Side-chain substitutions in a minibinder against a bacterial ferritin/DPS protein

The target was a bacterial ferritin/DPS domain-containing protein. Its binding site was a mostly helical surface, with aromatic and other nonpolar side chains among polar and charged ones.

Target sequence: MTRTTELNKLVANLTVLYTKLHSFHWYVTGRSFYTLHEVFENYYNYTTESLDEVAERLLAIGGRPVSTLKGALEIATIKEATEKETTKEMVAAVFHDFELLINDLTHLMGVAEDEGDQGTSDLALGLKTQLEKNVWMLRSYLAD

Starting sequence of the 83-residue minibinder: QLYFLMPPDDLFLKTMMAASNASNKLVNKVDKEAAEEEAKTGSEKKKKAIKKEARAKKAAIKKADMAVLGVIDEVYKILDALQ

This is the structural model for those sequences.
């Protein structure tokens, strides 16, 4: 649609994902606890840094980032944690959420380019590239 | 030492993540230094040159990062195949 709509969808999804990653960080169990506890923390730190960058870009181009949990849930396409995921289901959920974000970022790059907004396209590419690395790392873990 | 306390797939994941995080720190340093240099000038020509150099530095860091991650991935596949 428009870059402001796509950026705000990204704000909403990152808001939901941030909380979801905390849920997984707290509740993960099993032989991989030590590793995944740290991995989910690394991911939610990246998520909140990315959220701030996206929201500030949206402000810079004249948009209004969603800034309430209720508002974010109304816009977001990433599903909340259920609090009943097994450890493998947690990793699979994060893997699929990252794939969803990669697709949305690819679309945002196209829309931003069409609107002549290289700044937004460059931001989206940077986020997409990092998430592609994360997906690569998680794919090996899930291949068990 | 830590290798014996951690499953091999977990060690791989943490090692790859650590390498990627180190690369990201280098990229952030390039951006910070570029912003500091841009703040010292009002010249748009000089600011454009600073940005161009920063992009080149970041591209080199990202290329090195992917090479390092590729080597870690390849070594792990070899070790896994010896199981």

All structures and outcomes described here were computed, and none was measured experimentally. Below, target residues are always marked as such; all others belong to the binder. Each design was made from the current lead, initially the starting sequence.

The first design combined L13S in helix 1 with G70I in helix 2. L13 had rested against target V39, M137 and Y141, while G70 grazed target W136. This variant was predicted to be a far weaker binder than the current lead. It could not be placed reliably on the target. Serine may have removed needed nonpolar bulk, or isoleucine may have caused crowding.

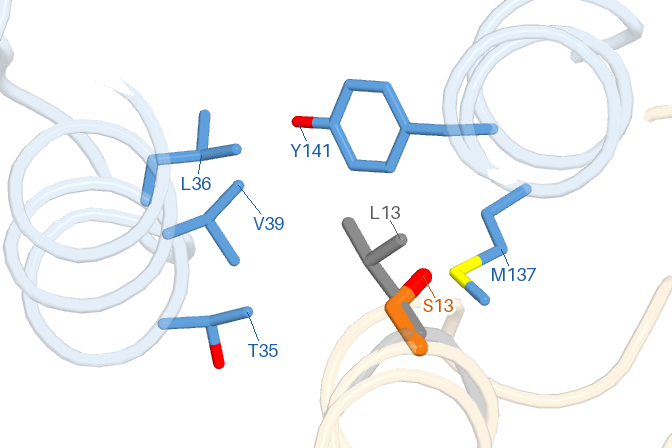
L13S laid onto the earlier design's pose near target V39, M137 and Y141, with the old side chain gray, the new one orange and target residues blue. In every panel, a dashed line is a polar contact in that particular model; the text follows the consensus of the predictions, so the two can differ.

P7W and M17L changed a loop proline touching target R31 and a helix 1 methionine lying against target E38, V39 and N42. The variant was expected to bind much less tightly. No dependable complex emerged, so contacts could not explain the loss.

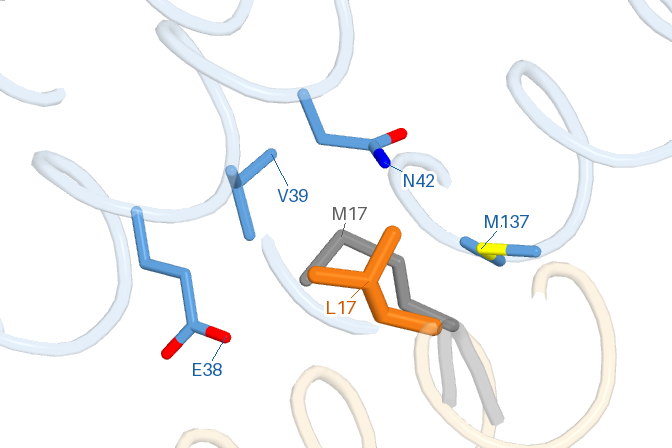
M17L beside target E38, V39 and N42.

L13H came with D73N, which altered a helix 2 aspartate touching target W136. Relative to the current lead, the pair was predicted to strongly disfavor complex formation. The binding geometry was uncertain, but polar histidine may have suited leucine's nonpolar surroundings poorly.

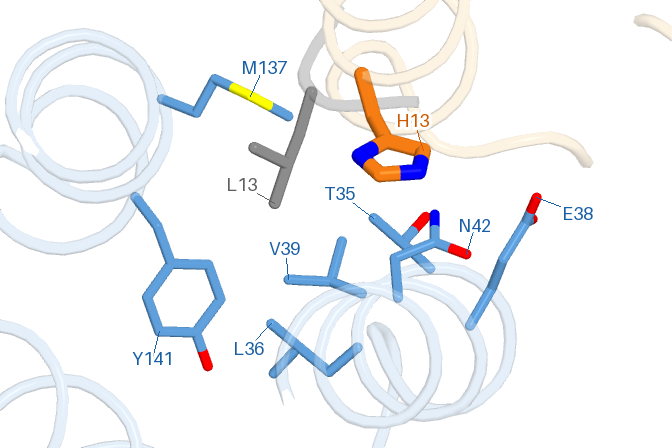
L13H among target T35, V39, M137 and Y141.

M16I replaced the helix 1 methionine that met target W136 and M137. With this substitution, binding was predicted to weaken greatly. No clear bound arrangement was found; isoleucine, which branches near the backbone, perhaps had an unsuitable shape for reaching those residues.

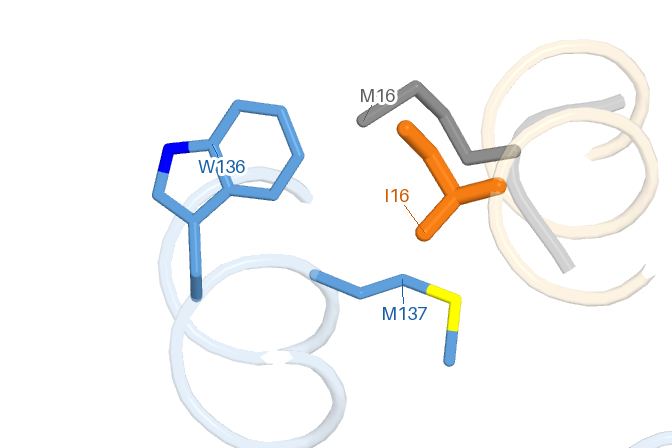
M16I beside target W136 and M137.

P7I was paired with N24Q in helix 1. P7 had touched target R31, and N24 had hydrogen-bonded to target Q130. In the model, the binder appeared to bind far less tightly. Its placement was too uncertain to suggest a cause.

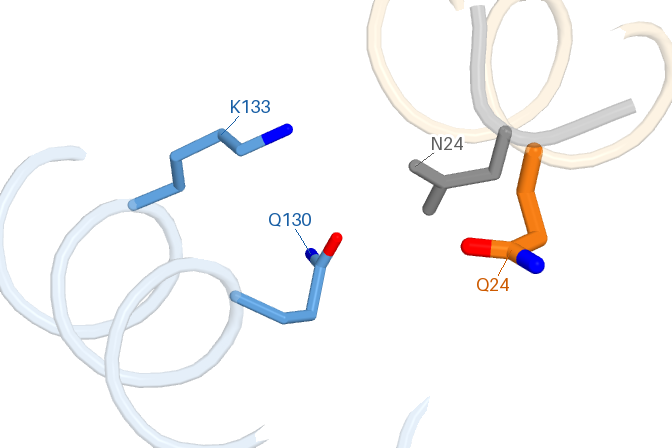
N24Q near target Q130 and K133.

M16F put an aromatic ring where methionine had met target W136 and M137. This variant was predicted to be a far stronger binder and became the current lead. F16 kept both partners. Nearby, F12 gained contact with target M137 and L13 shifted from target V39 to target T35 and L36, while a D10 hydrogen bond and a K14 contact with target T35 disappeared. The broad ring probably fitted the tryptophan and methionine surface better.

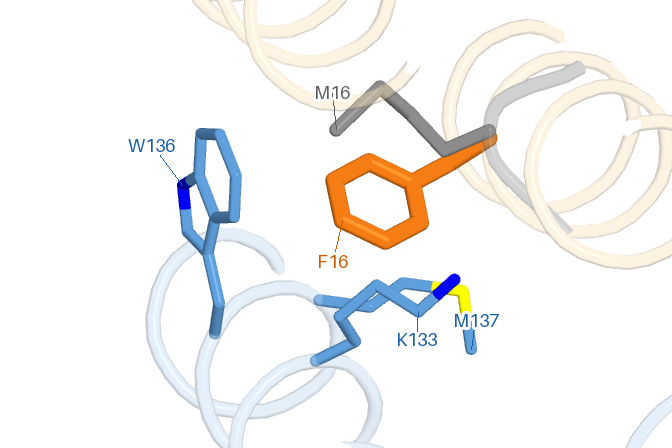
M16F beside target K133, W136 and M137.

S20N in helix 1 and D65S in helix 2 changed two partners of target K133, which had held it by a hydrogen bond and a salt bridge, respectively. The variant was expected to bind less tightly. N20 bonded to target Q130 instead, S65 hardly reached target K133, and N24 lost its bond to that lysine. Either substitution could have unsettled this polar cluster.

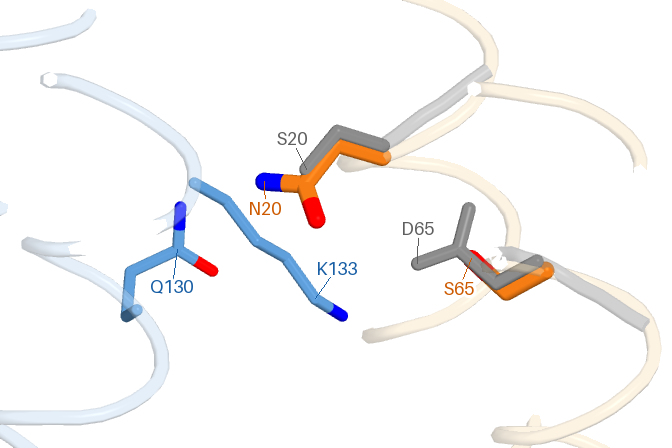
S20N and D65S near target Q130 and K133.

N24L and N28K lay farther along helix 1. N24 had hydrogen-bonded to target Q130 and K133, while N28 had no lasting contact. The pair was predicted to favor complex formation, and both were carried forward. L24 lay against target Y46 and Q130, K28 formed a salt bridge with target E53, and S20 gained hydrogen bonds. Nonpolar packing and charge pairing may both have helped.

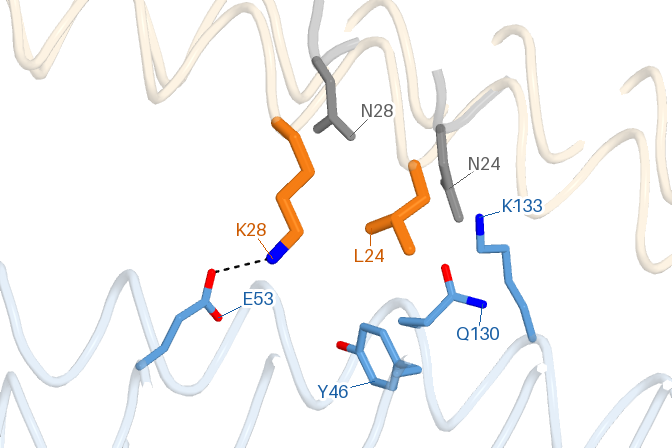
N24L and N28K with target Y46, E53 and Q130.

L13I and L24F replaced two leucines, the first touching target T35, L36, M137 and Y141, the second target Y46 and Q130. With both introduced, binding was predicted to weaken sharply. I13 missed target L36, F24 additionally reached target E49, and D10 lost hold of target S32. Either new shape may have disturbed the seating of the helix, though both remained nonpolar.

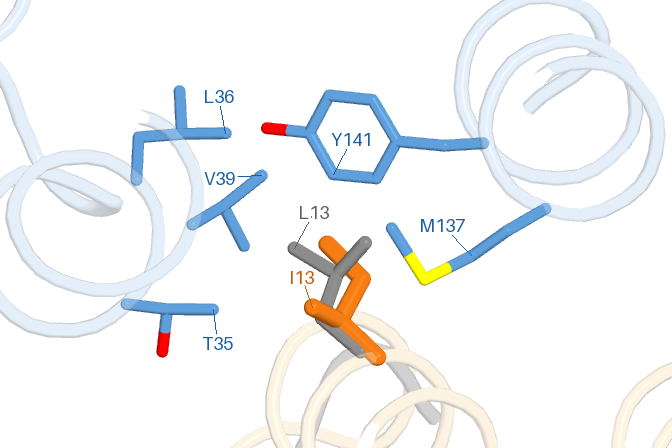
L13I among target T35, L36, M137 and Y141.

F16H exchanged the ring lying against target K133, W136 and M137. The modelled binder appeared to bind much less tightly. H16 retained only target M137, and S20 lost its bonds to target K133. A smaller, more polar ring apparently could not cover this patch.

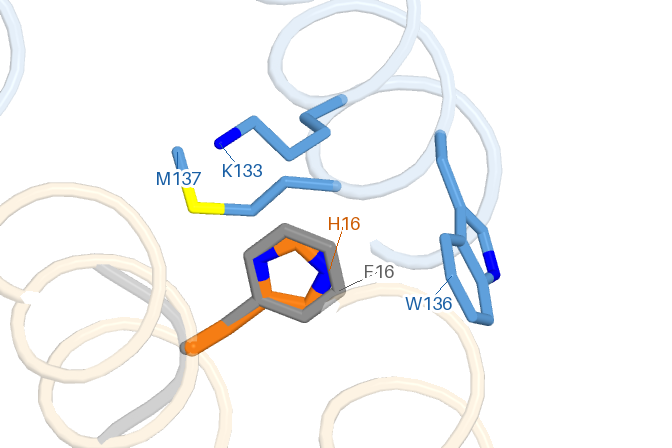
F16H beside target K133, W136 and M137.

D10E and F12A sat early in helix 1, where D10 had hydrogen-bonded to target S32 and T35, and F12 had touched target M137 and S140. This variant was predicted to be a far weaker binder. E10 kept those bonds and added a salt bridge to target R31, whereas A12 made no persistent contact. Losing the ring was a plausible cause, though it was not isolated.

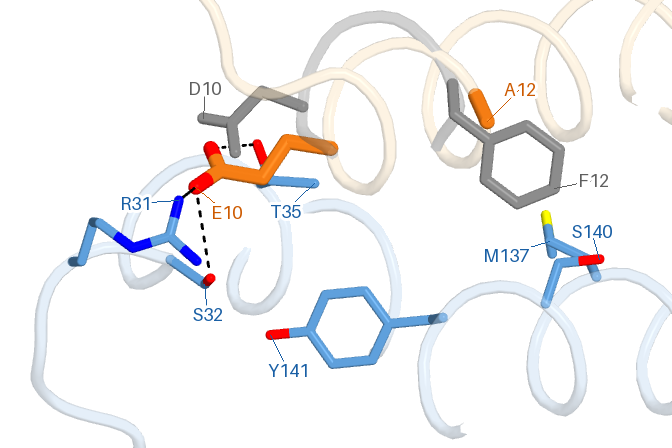
D10E and F12A with target R31, S32, T35, M137 and S140.

S20N was then made alone, replacing a serine hydrogen-bonded to target Q130 and K133. The variant was expected to bind less tightly. N20 bonded to target Q130 and N134 and leaned on target K133, while K28 switched from target E53 to target E49. The smaller serine perhaps fitted this space more comfortably.

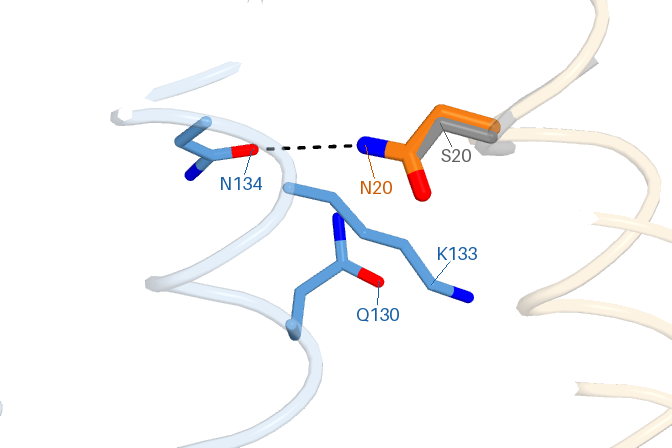
S20N near target Q130, K133 and N134.

N21D was combined with D65S. N21, in helix 1, had hydrogen-bonded to target N42, and D65 had formed a salt bridge with target K133. The pair was predicted to leave complex formation about the same and was not kept. D21 preserved its bond, and S65 and S23 bonded to target K133 as S20 let go. These replacement bonds may have compensated.

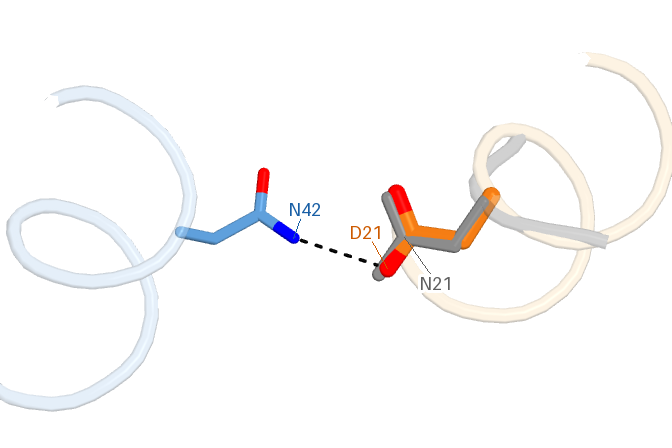
N21D beside target N42.

D10N and L69F altered the aspartate bonded to target S32 and T35 and a helix 2 leucine against target K133 and W136. With both introduced, binding was predicted to weaken. N10 lost the bond to target T35; F69 kept leucine's partners, but D73 lost a hydrogen bond to target W136. Either disturbance could have mattered.

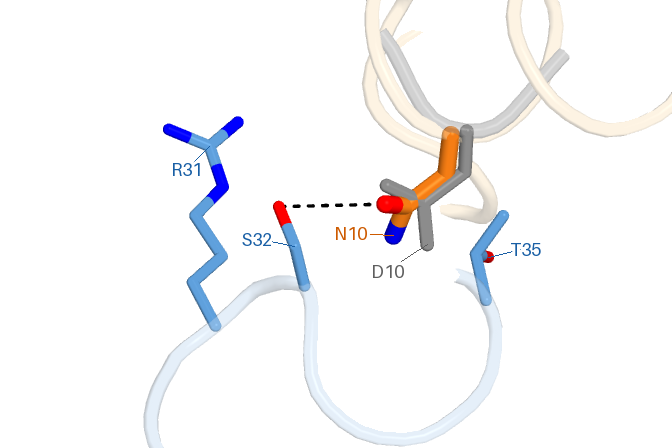
D10N near target R31, S32 and T35.

K62N and D80K both lay in helix 2. K62 had touched target T129, and D80 had sat against target D144, another acid. The modelled binder appeared to bind more tightly and became the current lead. N62 hydrogen-bonded to target K133 in place of S20, K80 bonded to the backbone of target A143, and K28 added a salt bridge to target E49. Relief of charge repulsion may have contributed, although neither substitution was tried alone.

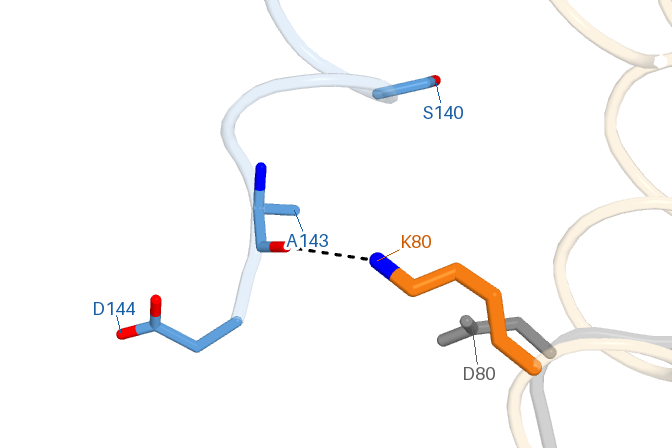
D80K near target S140, A143 and D144.

F16M and K80F replaced the ring against target K133, W136 and M137 and the lysine bonded to target A143. This variant was predicted to be a much weaker binder. M16 missed target K133, F80 found no stable partner, and D73 lost its bonds to target W136 and S140. Given the earlier M16F result, removing that ring probably explained part of the loss.

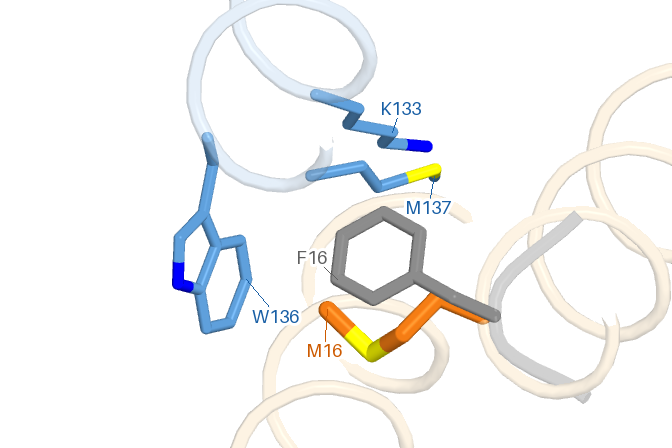
F16M beside target K133, W136 and M137.

L13Q and F16L changed neighbors that shared target M137 and between them spanned target L36, W136 and Y141. The variant was expected to bind far less tightly. Q13 touched target T35 and bonded to target S140 but gave up its other packing, while L16 missed target K133. The new hydrogen bond probably could not make up for the lost nonpolar contact.

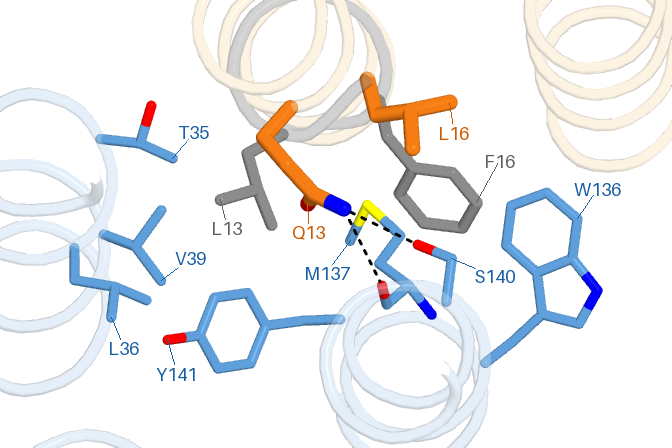
L13Q and F16L among target T35, L36, W136, M137, S140 and Y141.

The best design overall carried M16F, N24L, N28K, K62N and D80K. It was predicted to bind far better than the start, with a confidently modelled interface.

Its sequence: QLYFLMPPDDLFLKTFMAASNASLKLVKKVDKEAAEEEAKTGSEKKKKAIKKEARAKKAAINKADMAVLGVIDEVYKILKALQ

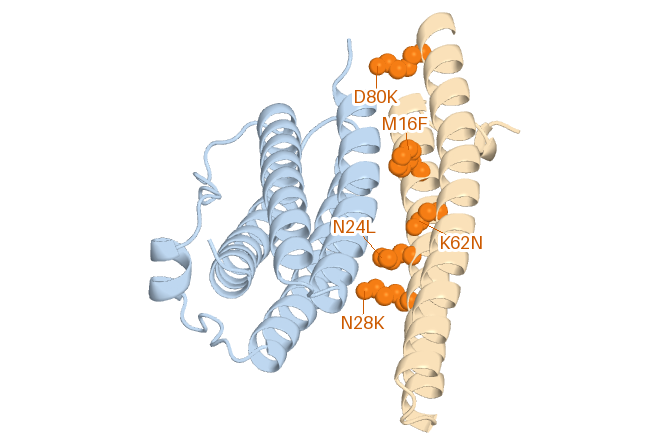
The whole final complex, with the target pale blue, the binder pale orange and side chains that differ from the start as orange spheres.

The predictions favored a nonpolar center on helix 1, with phenylalanine at position 16 against target W136 and M137 as the clearest preference. F12, L13 and M17 surrounded it, although their importance was inferred only from paired substitutions. Designs fared much worse with isoleucine, histidine or methionine at 16, and whenever L13 became polar or beta-branched.

Around that center, the predictions favored a small serine at 20 over asparagine, and designs that kept D10 bonded to target S32 and T35 and kept L69 and D73 against target W136. Positions 21 and 65 tolerated a joint polar exchange. Toward the edges, the favored pairs were leucine at 24 against target Y46 with lysine at 28 facing target E49 and E53, and asparagine at 62 bonding to target K133 with lysine, rather than an acid, at 80 near target D144.